A binder for this site on an HD domain-containing protein from Actinomycetes faces a mixed surface. Alanine, valine and leucine side chains lie among aspartates and glutamates, spread over helices and loops. Nonpolar groups gain from being hidden from water, whereas charged groups pay for burial unless they find a partner, and a single small protein has to accommodate both.

The target sequence: MVGDDAAILEAAAVLHDVGYAPNVVRTGFHPLDGALYLRSIEAPERLVHLVAHHSCAVREAQLRGLADQLAEFVDEESPIRDALWMCDLTTTPDGEPTSFQSRVEEIKQRYGPDDLVTAFIDAAAPDLSAAIDRTTARLREQVQPM

The starting design, a minibinder of 68 residues: NEKLEKMLEENPDYIFSPKLRQMFRMVRKFIGLSTEEELEGLSEEDDRELFKEVLREVLDELEAKENQ

Here is the predicted structure of the unmutated complex.
Amino acid sequence: MVGDDAAILEAAAVLHDVGYAPNVVRTGFHPLDGALYLRSIEAPERLVHLVAHHSCAVREAQLRGLADQLAEFVDEESPIRDALWMCDLTTTPDGEPTSFQSRVEEIKQRYGPDDLVTAFIDAAAPDLSAAIDRTTARLREQVQPM
Amino acid sequence: NEKLEKMLEENPDYIFSPKLRQMFRMVRKFIGLSTEEELEGLSEEDDRELFKEVLREVLDELEAKENQ
């Protein structure tokens, strides 16, 4: 990862949940609310798009009826997007490292089987797992040169 | 950027949650800007100040590059 990609990943990691801030909330769907806020203050568009689509937000947007609004932002489907998703899904809410499987189980247990968040995580798990697998493979190639 | 900084100052729990602290550290190691030893030497207050400084610097740098 080089240059501008490193900087945008760092900014996205810092700002991806800005949509939870009380002064930012609009729809109650934080990926969209954060992206709308960042665009309103003229943040770099690539950052706006990464925040909008973080952690497979398109699946949750579909369940919330917000898919048309989220579709105004681009999912770049890049190594830095995959890395952002991995960092988000391998860290507990308390800031501890975890596996993706443990993170999913914790989410489903906290919300219960009938909650929208549980439905979202079930729908998104294949895409999230694939993004994590791609990131992990890329890191192995960087650490284990031939 | 002044609006973002004001929003973050008005929402201090957002700008420094345990999760964001860990993600910030993970990303800095991933991109080669910090070593594990450097990060282990930082207190929670040190992390918060570094987080704010990095956020301001990264956004200013990205905005300048995008306008070129």

All structures and effects on binding here are a prediction model's presumably reasonable guesses, and none is a measurement.

At the start, binder helix 2 lies across the target's E10, V14, C87 and D88 and reaches the loop around T91. Helix 4 runs past target D4, A7, A11 and V14, while helix 1 meets target Y37 and I41. Each candidate makes one mutation in the incumbent, the best binder design so far, and is compared with it.

K65R, in helix 4, is predicted to be neutral, so the starting design remains the incumbent. Lysine and arginine both form a salt bridge with target D4, which seems to accept either positive group.

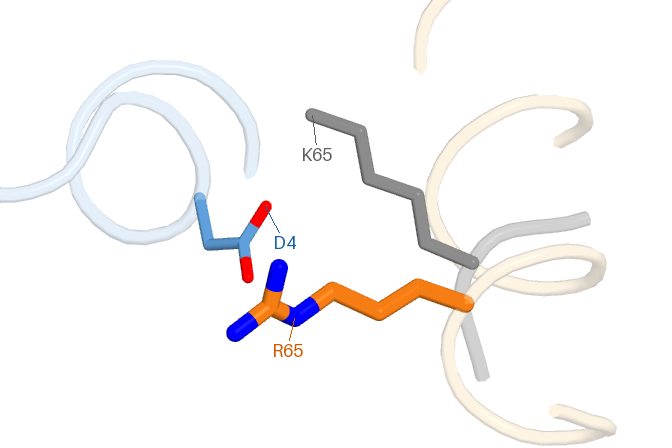
K65R is shown beside target D4, with the old side chain in gray, the new one in orange and the target's residues in blue. Here and below, any dashes link polar atoms that lie close in one sampled model; the description keeps to bonds found in a majority of the models.

L20A, in helix 2, is predicted to improve binding and is carried forward. The leucine only grazes target A13, V14 and H16, whereas the alanine rests against V14. Elsewhere, binder M7 reaches target I41, binder F30 trades target A83 for M86 and C87, and binder P18 leaves target D94. A smaller side chain may let the helix settle more comfortably, so more bulk need not mean more contact.

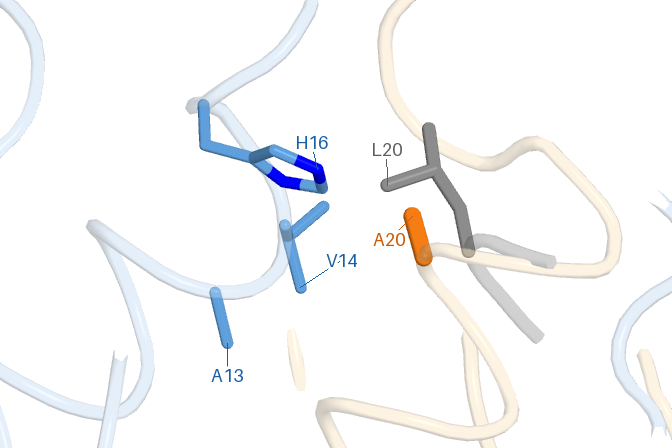
L20A is shown with target A13, V14 and H16.

With L59F, in helix 4, predicted affinity increases, and this candidate becomes the incumbent. The leucine has no consistent partner, but the phenylalanine reaches target I41, A43 and P44. Binder L55 also gains target A11 and L15, although a few other contacts lapse. The ring probably covers a nonpolar patch that leucine leaves exposed.

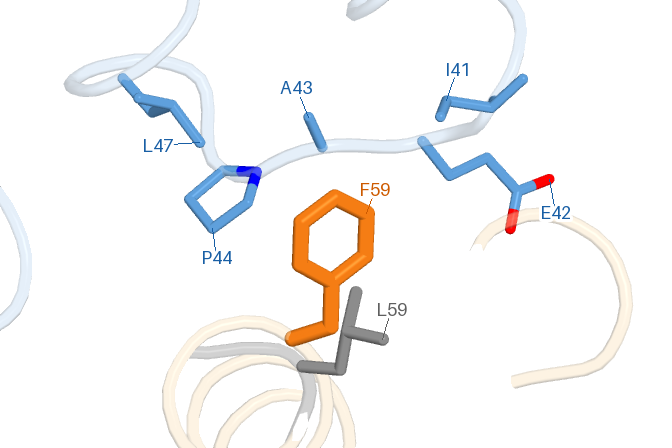
L59F is shown with target I41, E42, A43, P44 and L47.

E57Y, on the same helix, is expected to help and is kept. The glutamate makes no lasting contact, while the tyrosine lies against target A7 and hydrogen bonds to D4. Its ring and hydroxyl plausibly suit a spot where a methyl group neighbors a carboxylate. Binder F59 also shifts from target P44 to L47, and binder L62 from target P44 to D4 and I8.

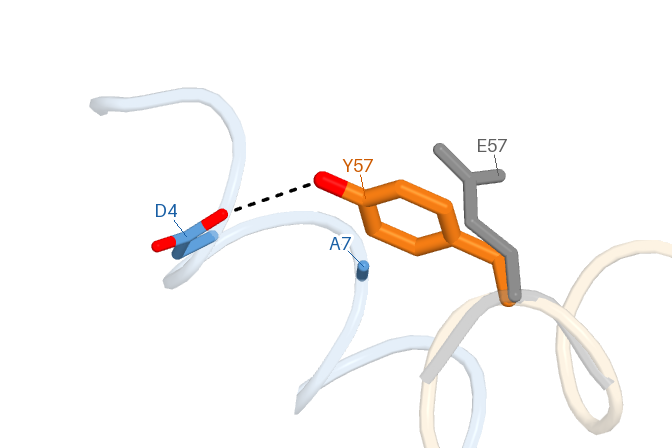
E57Y is shown with target D4 and A7.

F30M, in helix 2, leaves predicted affinity about the same, and F30 stays. Both side chains touch target L139, but methionine exchanges target M86 and C87 for A83, apparently an even trade.

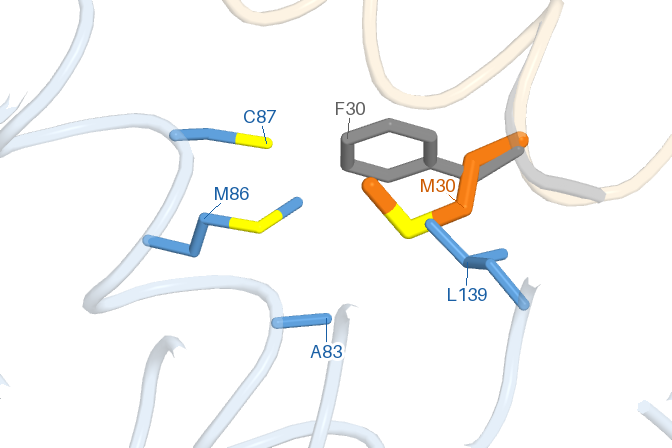
F30M is shown with target A83, M86, C87 and L139.

Y57Q, in helix 4, is predicted to impair binding, so the incumbent keeps its tyrosine. Glutamine holds neither target D4 nor A7, and binder E61 again sits near the like charge of target D4. Since glutamine is also uncharged, the tyrosine's advantage probably comes from its own reach and contacts, beyond simply removing the original glutamate's charge.

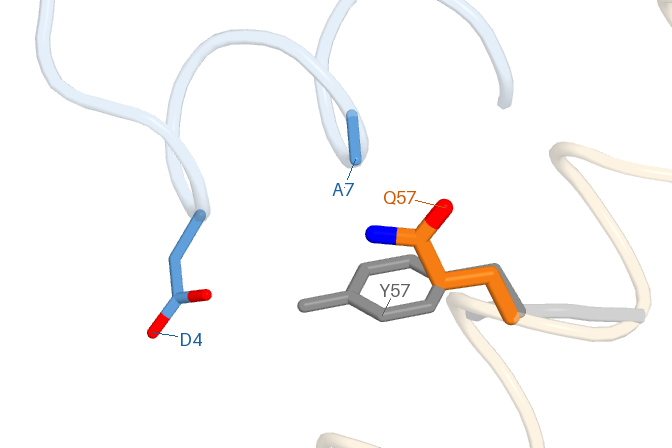
Y57Q is shown with target D4 and A7.

E63K, further along helix 4, makes the design more likely to bind, by the model, and joins the incumbent. The glutamate sits close to target E42, an acid beside an acid. The lysine lies along target E42, A43 and P44 and donates a hydrogen bond to the backbone of A43, while binder F59 gains target L15. Relief of repulsion and the added contacts may both contribute, and this mutation cannot separate them.

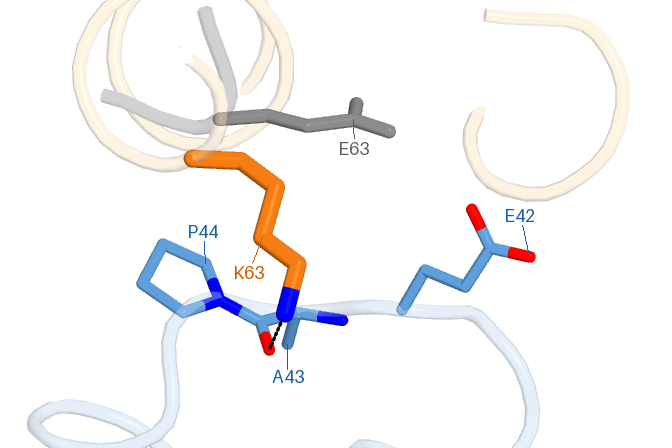
E63K is shown with target E42, A43 and P44.

L33R, in the loop after helix 2, is expected to make little difference and is set aside. Arginine turns a glancing contact with target E10 into a salt bridge. Binder R28 already pairs with that glutamate, which may leave little for a second positive charge to gain.

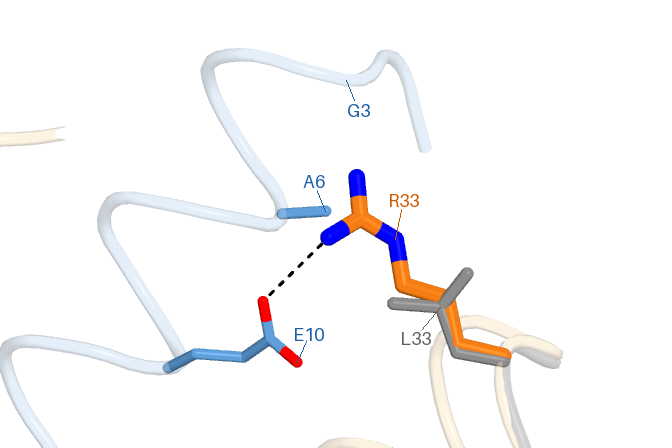
L33R is shown with target G3, A6 and E10.

L62G, in helix 4, is predicted to be deleterious, and the leucine is retained. Glycine gives up target D4 and I8 and only brushes P44, while binder F59 slips from target L15 and L47 toward P44. The loss of packing is a likely cause, and glycine's flexibility may also destabilize the helix.

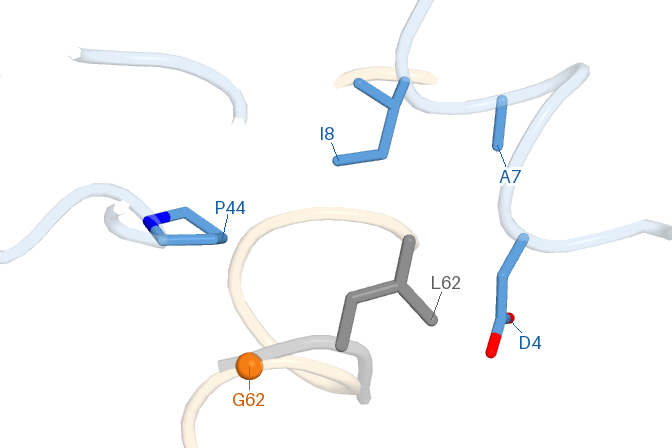
L62G is shown with target D4, A7, I8 and P44.

The candidate with F24M, in helix 2, is about as likely to bind as the incumbent, by the model, and does not replace it. Methionine keeps the contact with target V14 and drops the one with E10, suggesting that the ring's contact with that acid adds little.

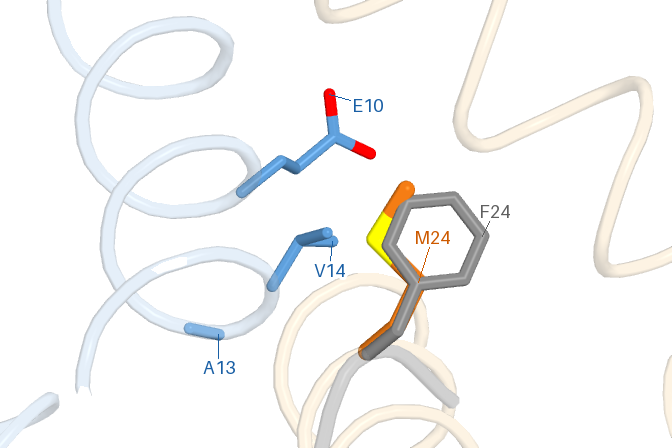
F24M is shown with target E10, A13 and V14.

K19L, early in helix 2, is predicted to be neutral and is not adopted. Lysine makes a salt bridge and a backbone hydrogen bond with target D88, but also lies near the positive target R103. Leucine loses both the attraction and the repulsion while still touching target T91 and P93, so the effects may cancel.

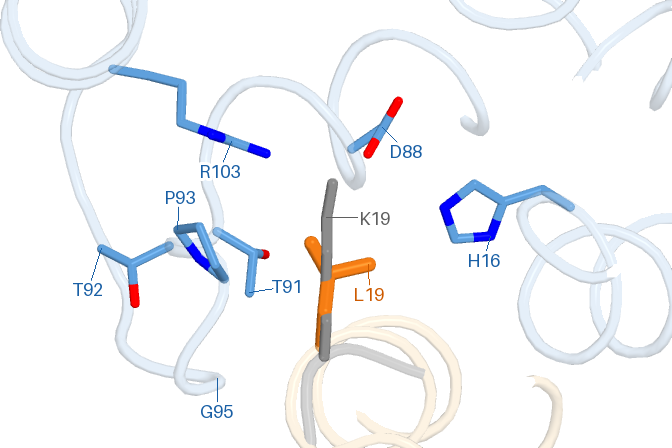
K19L is shown with target H16, D88, T91, T92, P93, G95 and R103.

For M26F, also in helix 2, predicted affinity hardly moves, and M26 remains. The ring keeps target C87 and adds M86, and binder F30 gains target T135. The contacts do not explain why these additions bring no benefit.

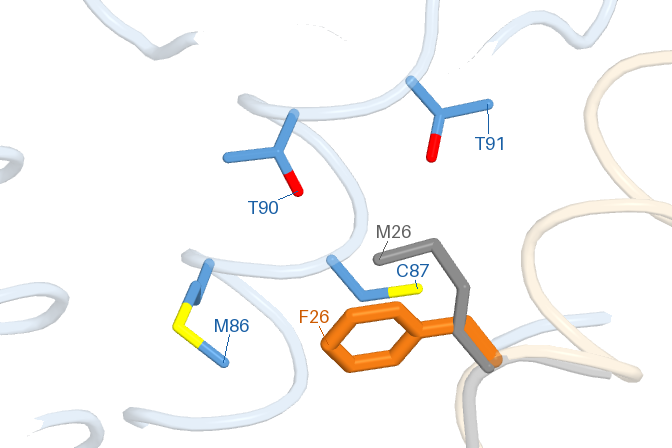
M26F is shown with target M86, C87, T90 and T91.

F51M, in helix 4, is predicted to be beneficial and gives a new incumbent. Either side chain touches target V14, but with methionine present, binder L55 touches V14 as well. A flexible chain may leave its neighbor more room than a rigid ring does, although the contact evidence is thin.

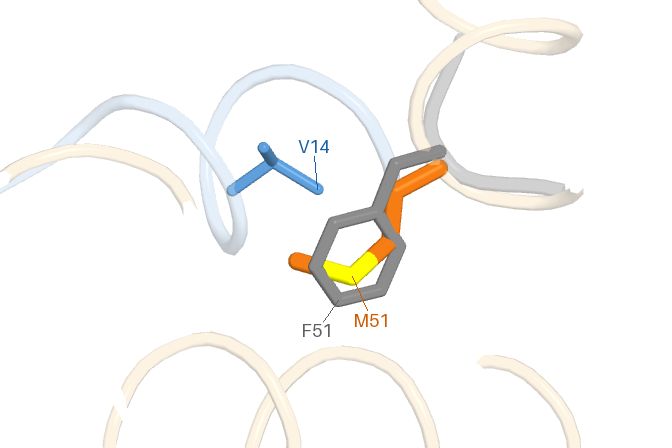
F51M is shown with target V14.

K19I, in helix 2, is expected neither to help nor to hurt, so the lysine stays. Like leucine, isoleucine retains target T91 and P93, loses D88 and avoids the like charge of R103. The agreement suggests that the salt bridge offers little net advantage in this setting.

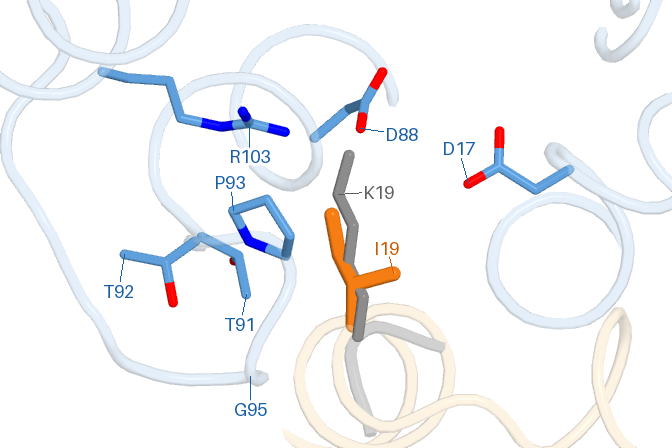
K19I is shown with target D17, D88, T91, T92, P93, G95 and R103.

Q22F, one helical turn along, has no clear effect on predicted binding and is not kept. Glutamine meets target T91 and G95, and phenylalanine extends that footprint to E96 and P97. This fairly polar loop may offer a ring little real burial.

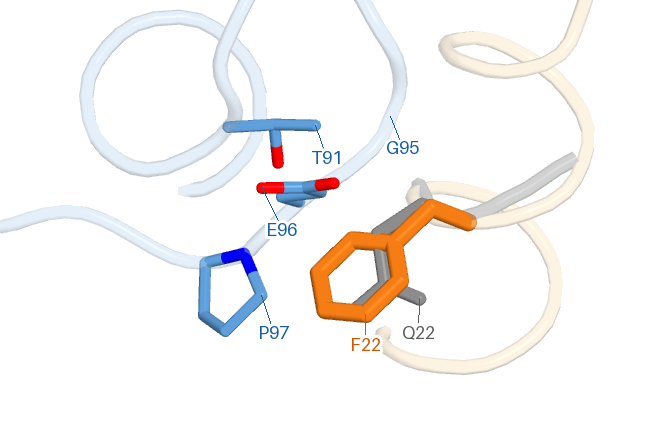
Q22F is shown with target T91, G95, E96 and P97.

With F24Y, in helix 2, predicted affinity holds level, and the incumbent stands. Tyrosine preserves the ring's contacts with target E10 and V14 and adds a hydrogen bond to E10. That bond may merely replace those that both groups would otherwise make with water.

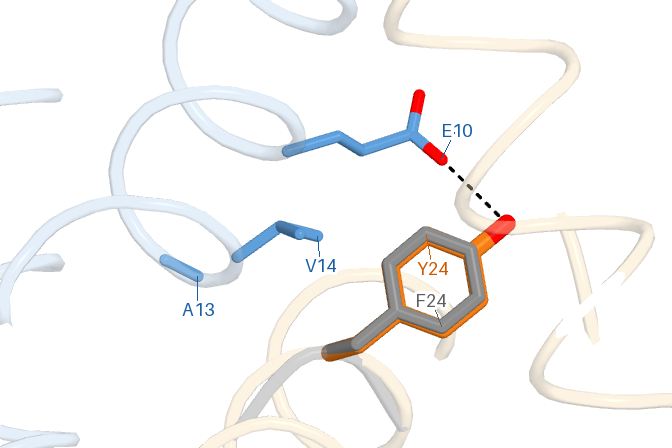
F24Y is shown with target E10, A13 and V14.

K29L, late in helix 2, is predicted to leave binding much as it is and is not carried forward. Neither residue engages the target consistently, which fits the outcome, even though binder Q22 picks up target P97.

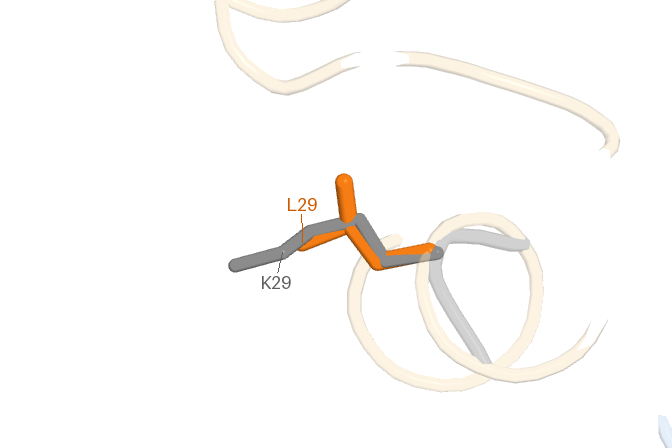
K29L is shown with no target residue close enough to be drawn.

Q22T, in the same helix, is predicted to be neutral, and glutamine is retained. Threonine keeps target T91 and G95 and adds a hydrogen bond to the backbone of G95. With glutamine, phenylalanine and threonine faring alike, this position appears tolerant of both size and polarity.

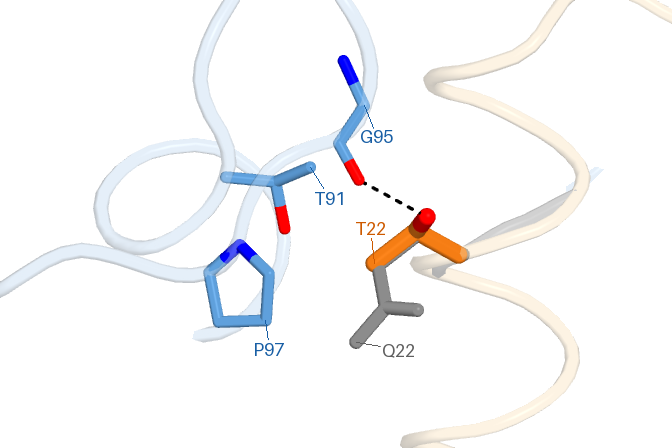
Q22T is shown with target T91, G95 and P97.

The best design overall carries L20A+F51M+E57Y+L59F+E63K. By the model, it is far more likely to bind than the starting design, and its interface is predicted with confidence.

Its sequence: NEKLEKMLEENPDYIFSPKARQMFRMVRKFIGLSTEEELEGLSEEDDRELMKEVLRYVFDELKAKENQ

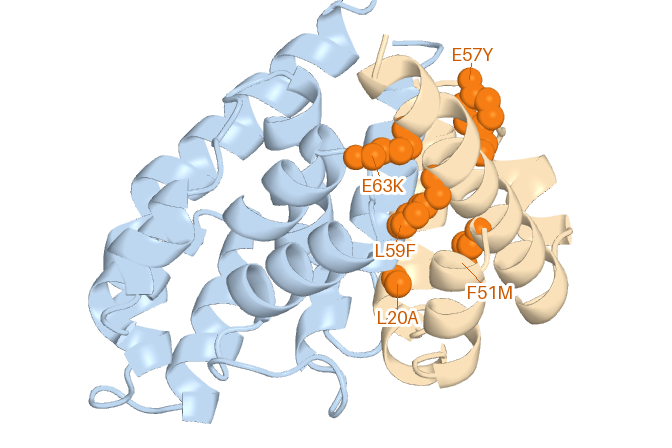
The whole final complex is shown with the target in pale blue, the binder in pale orange and the side chains that differ from the start as orange spheres.

The predictions favor a binder whose helix 4 fits closely against the target's nonpolar patches. That means an aromatic ring at binder position 59 for target L15, I41, A43 and L47, a leucine at 62 for target D4 and I8, and a flexible methionine at 51, sharing target V14 with binder L55. They favor tyrosine at 57 over target A7, although its hydrogen bond to D4 is absent from the final model, and lysine at 63 beside the loop carrying target E42.

On helix 2, the predictions favor a small alanine at position 20 against target V14. Binder M23, V27 and I31 supply nonpolar contacts and R28 pairs with target E10, though no candidate tests them. Binder positions 24, 26 and 30 accept the other large, mostly nonpolar side chains tried, positions 19 and 22 accept quite different chemistries, and 65 takes either lysine or arginine. Extra hydrogen bonds or salt bridges to target E10 bring no predicted gain. The choices to avoid, by the model, are leucine's bulk at 20, glutamate or glutamine at 57, glycine at 62, and a negative charge at 63 facing target E42.